# Antibody Fv mutants against the ribonuclease P protein component

Target, the ribonuclease P protein component from Eubacteriales (residues unprefixed): MKRFPSMKSNEEFQHCYKKGKSYANAYFVMLIVENGLDYSRLGISCSKKVGNSVVRHGISRKLREIFRLHKEIKEGLDIVLVVRQKVAFASYSELEIAYLDLCSRHHILSNGEKF

Starting Fv (heavy chain H:, light chain L:, each numbered sequentially): VH: QVQLVQSGAEVKKPGASVKVSCKASGYTFTYSYINWMRQAPGQGLEWMGWIFAYSGRTTYADKFQGRVTFTLDTSISTAYMELSRLRSDDTAVYYCARDYLLTPTSLDYWGQGTLVTVSS VL: DVVMTQSPLSLPVTLGQPASISCRSSQSLDDPGLPPDLHWYLQKPGQSPQLLIYLVSNRFSGVPDRFSGSGSGTDFTLKISRVEAEDVGVYYCMQDVQGRPTFGQGTKLEIK

None of these antibodies was made or assayed, so all structures and binding effects are predictions.

## H:Y100->V / L:G33->Y

In the starting design, the first parent, H:Y100 grazed target A26 and L:G33 grazed target V82. The mutant was computed to be neutral and was not kept. H:V100 remained peripheral, while L:Y33 packed against Y17 and V82. Losses elsewhere, including the hydrogen bond from L:Q98 to the K49 backbone, may have offset the added packing.

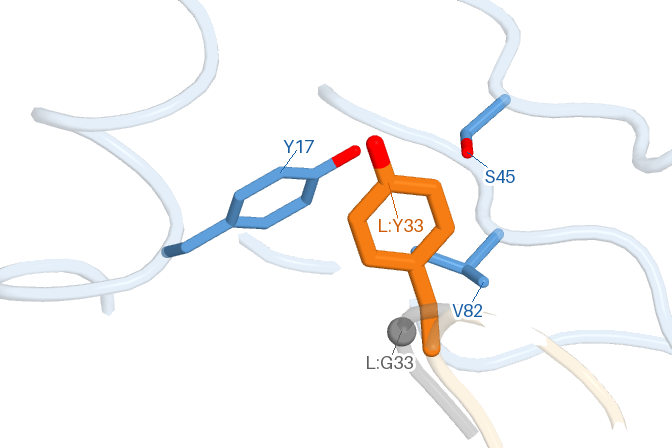
L:G33->Y near Y17, S45 and V82, with the old side chain gray, the new one orange and target residues blue. Throughout, dashed lines are the polar contacts of just the one model drawn; a bond that most other predictions lack is treated as absent in the text.

## H:T103->S / L:D30->Y

H:T103 and L:D30 used their backbones to hydrogen-bond with A26 and K49, respectively. The modelled interface was about as good after mutation, and the parent stayed. Both bonds survived, probably because neither depended directly on the replaced side chain.

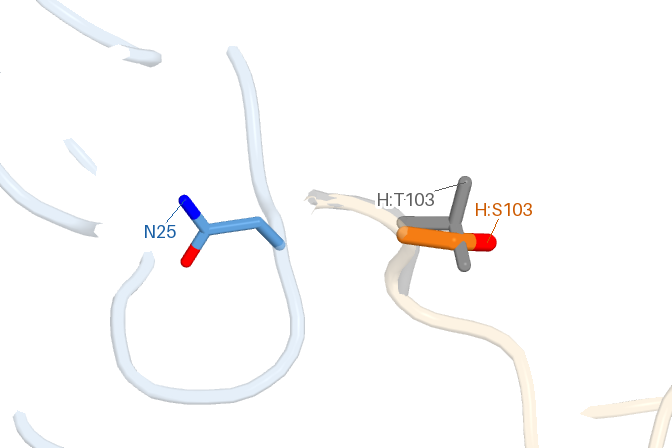
H:T103->S beside target N25.

## H:Y100->T / H:L101->T

Next to the peripheral H:Y100, H:L101 paired with the A26 backbone and packed against Y27 and I97. The two threonines were computed to be strongly unfavorable and were dropped. No reliable binding pose emerged. A short, polar side chain at H:101 may have covered this hydrophobic patch poorly, although neither mutation was examined alone.

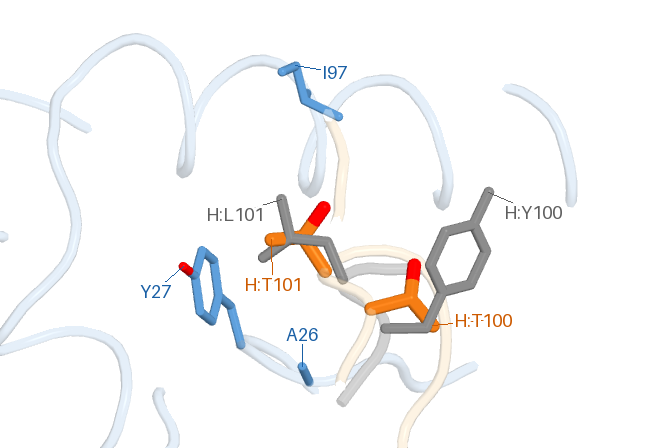
H:Y100->T / H:L101->T with target A26, Y27 and I97.

## H:L101->I / L:L34->Q

H:L101 covered Y27 and I97, while L:L34 lay against R84 and the strand residues V29 and V82. The computed effect was negligible, so the parent was retained. H:I101 kept A26 and Y27 but lost I97. L:Q34 kept only the V82 packing and added a hydrogen bond to the V83 backbone, which may have compensated.

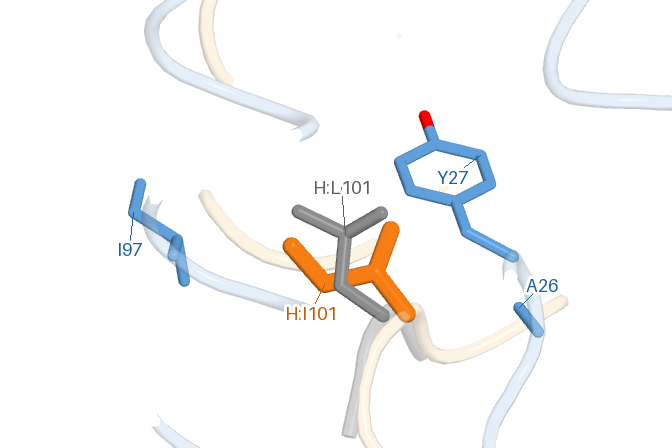
H:L101->I with target A26, Y27 and I97.

## L:V97->L / L:Q98->K

In CDR-L3, L:V97 lightly touched Q85 and L:Q98 hydrogen-bonded to the K49 backbone. The modelled interface neither improved nor deteriorated, and the mutant was set aside. L:L97 packed against Q85 while L:K98 gave up the hydrogen bond, suggesting a roughly even trade.

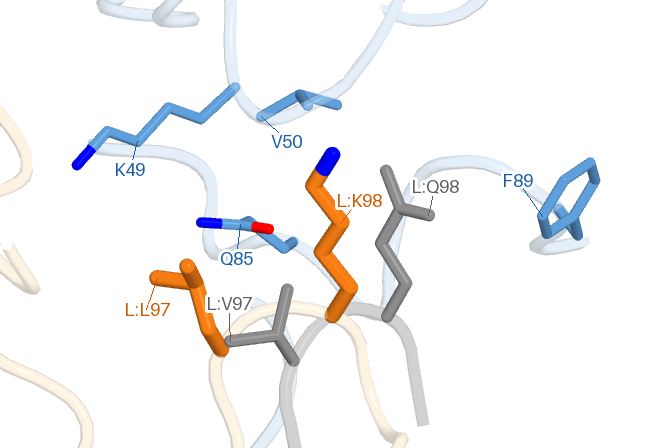
L:V97->L / L:Q98->K near target K49, V50, Q85 and F89.

## H:F52->Y / L:L34->Y

H:F52 rested against E94, and L:L34 against V29, V82 and R84. With tyrosine at both positions, the modelled interface deteriorated sharply and the parent stayed. The mutant could not be placed with confidence. Crowding by the larger ring at L:34 or by the added hydroxyl at H:52 could have been responsible.

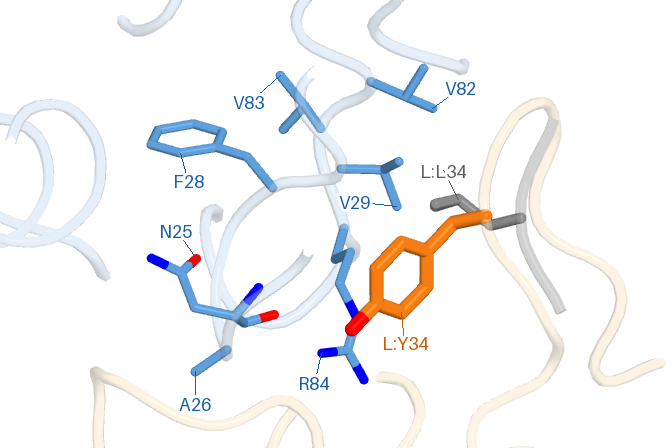
L:L34->Y overlaid on the parent's pose, near target N25, V29, V82 and R84.

## H:F52->L

The ring of H:F52, in CDR-H2, packed against the helical residue E94. Leucine was computed to be favorable, and this mutant became the parent. H:L52 still touched E94, H:Y54 gained packing there, and H:W50 and H:R57 settled against F89. E94, however, lost its salt bridge with H:R57 and its hydrogen bond with H:Y33. The smaller side chain probably let its neighbors pack well enough to outweigh those losses.

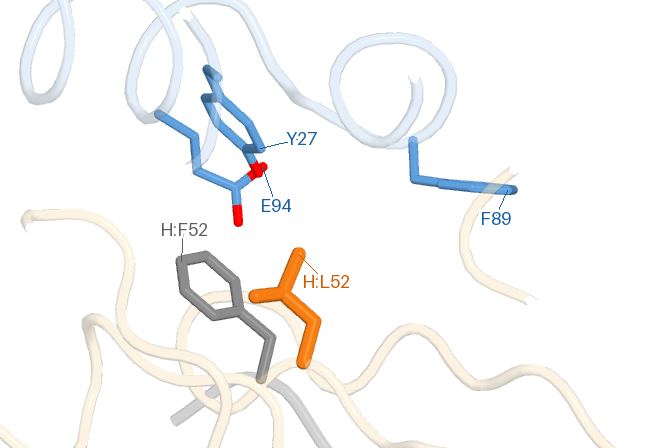
H:F52->L with target Y27, F89 and E94.

## L:G33->Q / L:L34->E

L:G33 only brushed V82, whereas L:L34 covered V29, V82 and R84. The pair was computed to be highly unfavorable and was discarded. No dependable pose was found. Since glutamine had been tolerated at L:34, a charge against the two valines was a plausible cause, as was the loss of glycine's flexibility.

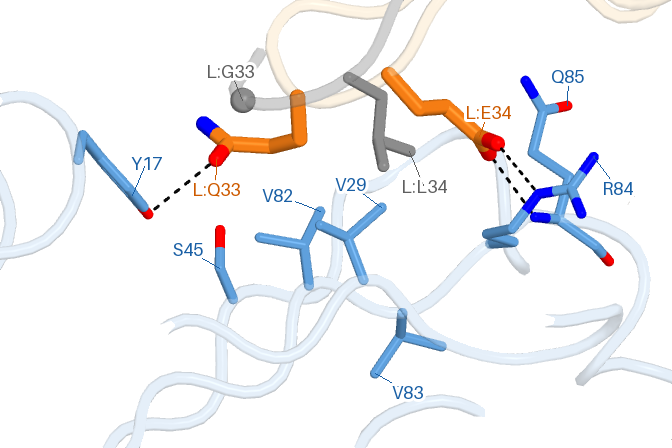
L:G33->Q / L:L34->E near target Y17, V29, V82 and R84.

## L:D30->E / L:D37->K

L:D30 made a backbone hydrogen bond to K49, and L:D37 formed a salt bridge with R84. The modelled interface deteriorated severely, leaving the parent in place. The pose was uncertain, but charge reversal opposite R84 seemed the likelier cause, because L:30 had already accepted tyrosine.

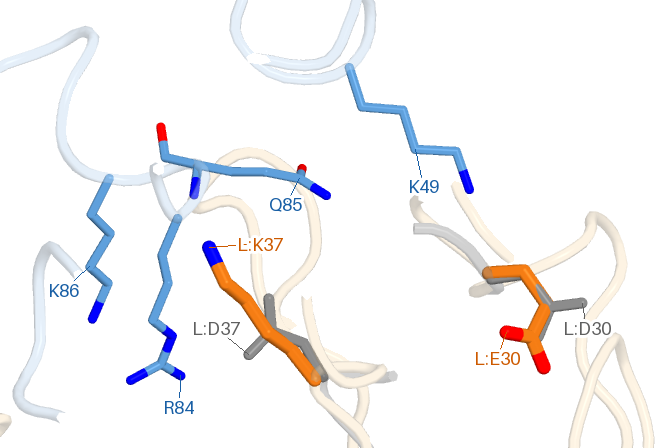
L:D30->E / L:D37->K overlaid on the parent's pose, with target K49, R84, Q85 and K86.

## H:T103->F / L:Q98->Y

H:T103 paired with the A26 backbone, and in this parent L:Q98 hydrogen-bonded to both K49 and Q85. The aromatic replacements were computed to be very unfavorable and were not kept. H:F103 preserved its backbone bond, while L:Y98 exchanged both hydrogen bonds for packing on K49, and H:L101 lost its packing on A98. Either the lost bonds or the added bulk may have mattered.

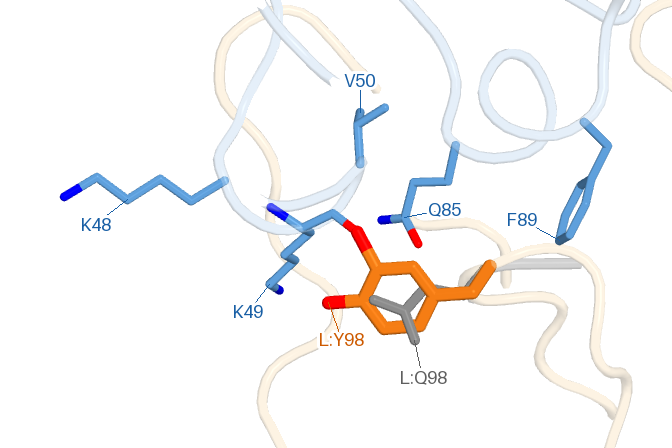
L:Q98->Y among target K48, K49, V50, Q85 and F89.

## H:S32->A / L:G33->Y

H:S32 had no persistent target contact, and L:G33 just reached V82. The modelled interface deteriorated greatly, and the parent was retained. The mutant had no reliable pose, so contacts offered no explanation. L:Y33 had been tolerated earlier, suggesting either a structural role for H:S32 or a different response to tyrosine in this background.

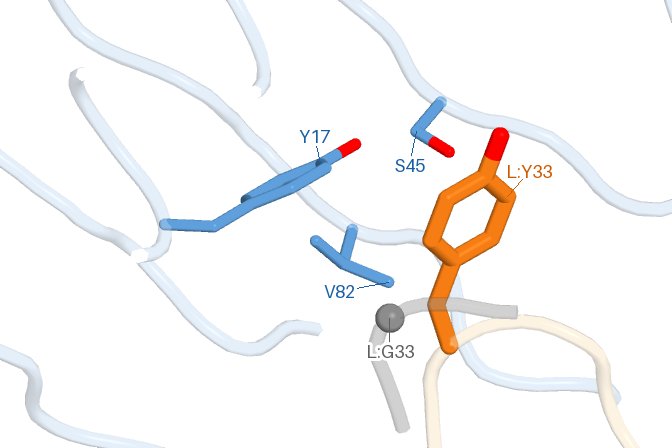
L:G33->Y beside target Y17, S45 and V82.

## H:Y54->S / L:Q98->K

H:Y54 lay across S93, E94 and I97, while L:Q98 hydrogen-bonded to K49 and Q85. The modelled interface improved, and both mutations were carried forward. H:S54 hydrogen-bonded to E94, and L:K98 kept only the backbone bond to Q85. Elsewhere, H:L52 lost its packing on E94 and L:S28 its bond to K49. A small hydrogen-bond donor may have suited the E94 carboxylate better than a ring did, although the serine was not examined alone.

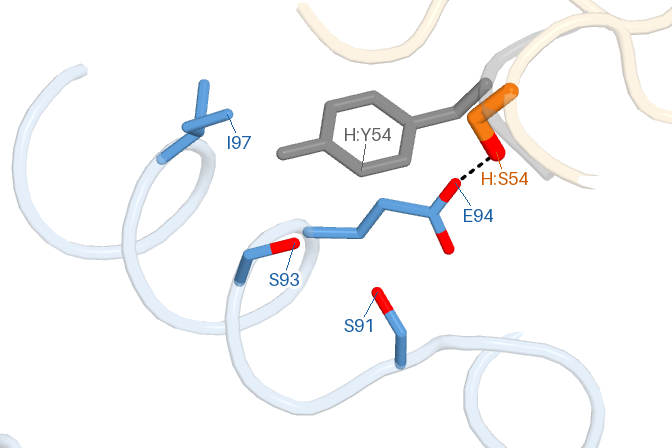
H:Y54->S with target S91, S93, E94 and I97.

## H:S54->N / H:P104->G

H:S54 bonded to E94, while H:P104 packed against A24 and N25 and made a backbone hydrogen bond to R84. This mutant was computed to be strongly unfavorable and was dropped. Its placement was uncertain. Glycine may have removed packing and loosened CDR-H3, or asparagine may have fitted poorly beside E94.

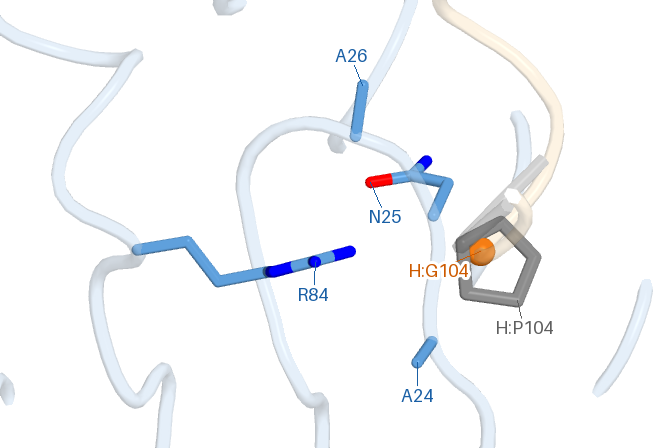
H:P104->G with target A24, N25, A26 and R84.

## L:D96->E / L:V97->L

L:D96 formed a salt bridge with K86, and L:V97 skimmed Q85. The combination was computed to be favorable and became the parent. L:E96 kept the salt bridge, L:L97 lightly touched K49 and Q85, and L:S28 regained its backbone bond to K49. The longer acid may have reached K86 more comfortably, but its effect could not be separated from the leucine's.

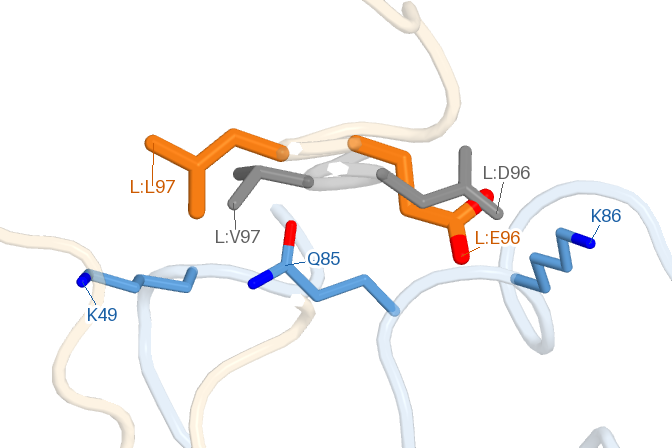
L:D96->E / L:V97->L near target K49, Q85 and K86.

## H:L101->W

H:L101 still paired with A26 and packed against Y27 and I97. With tryptophan, the modelled interface deteriorated, and the parent stayed. H:W101 preserved those contacts and added a hydrogen bond to Y27 and packing on E94. Contacts therefore did not explain the result, though the bulky indole may have introduced strain.

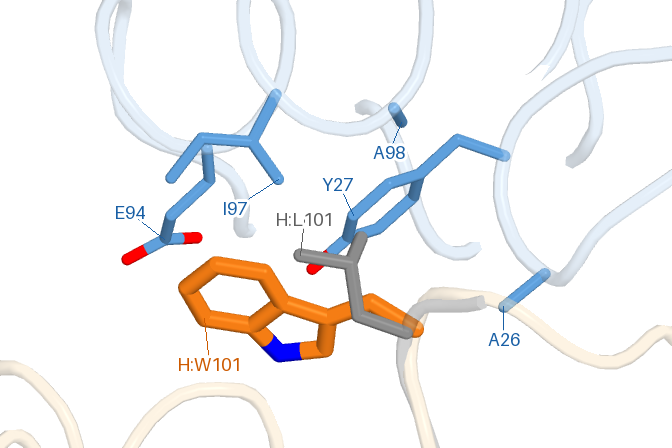
H:L101->W with target A26, Y27, E94, I97 and A98.

## The final design

The best design carried H:F52->L / H:Y54->S / L:D96->E / L:V97->L / L:Q98->K. Its interface was predicted with confidence and was computed to be far more favorable than the starting one.

Final sequence: VH: QVQLVQSGAEVKKPGASVKVSCKASGYTFTYSYINWMRQAPGQGLEWMGWILASSGRTTYADKFQGRVTFTLDTSISTAYMELSRLRSDDTAVYYCARDYLLTPTSLDYWGQGTLVTVSS VL: DVVMTQSPLSLPVTLGQPASISCRSSQSLDDPGLPPDLHWYLQKPGQSPQLLIYLVSNRFSGVPDRFSGSGSGTDFTLKISRVEAEDVGVYYCMQELKGRPTFGQGTKLEIK

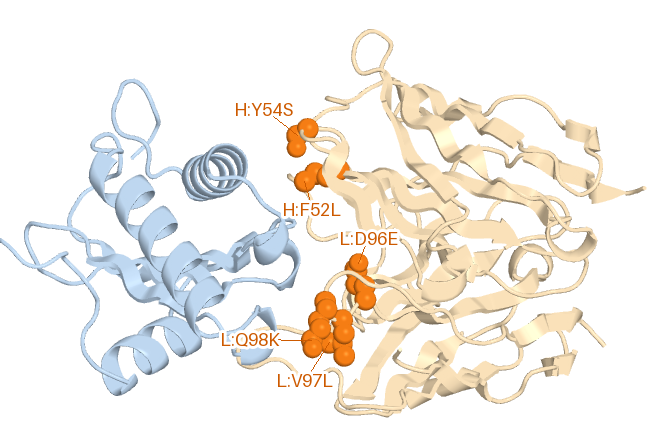
The final complex, with the target pale blue, the binder pale orange and the mutated side chains as orange spheres.

## What the predictions favored

The predictions favored acids opposite the target's basic residues, with L:D37 facing R84, and H:D99 and L:E96 facing K86. Medium-sized aliphatic side chains suited two hydrophobic patches, H:L101 on Y27 and I97, and L:L34 on V29 and V82, although a mutant with H:I101 and L:Q34 was tolerated. Backbone hydrogen bonds held CDR-H3 to A26 and CDR-L1 to K49, while H:P104 covered A24 and N25. Near E94, the favored designs had smaller side chains, leucine at H:52 and a hydrogen-bonding serine at H:54, with H:W50 and H:R57 packed against F89.

The predictions disfavored tryptophan at H:101 despite its extra contacts. Less certainly, because these mutations came in pairs, they argued against a positive charge at L:37, an acid or aromatic ring at L:34, threonine at H:101, aromatic rings at H:103 and L:98, and the loss of H:P104 or H:S32.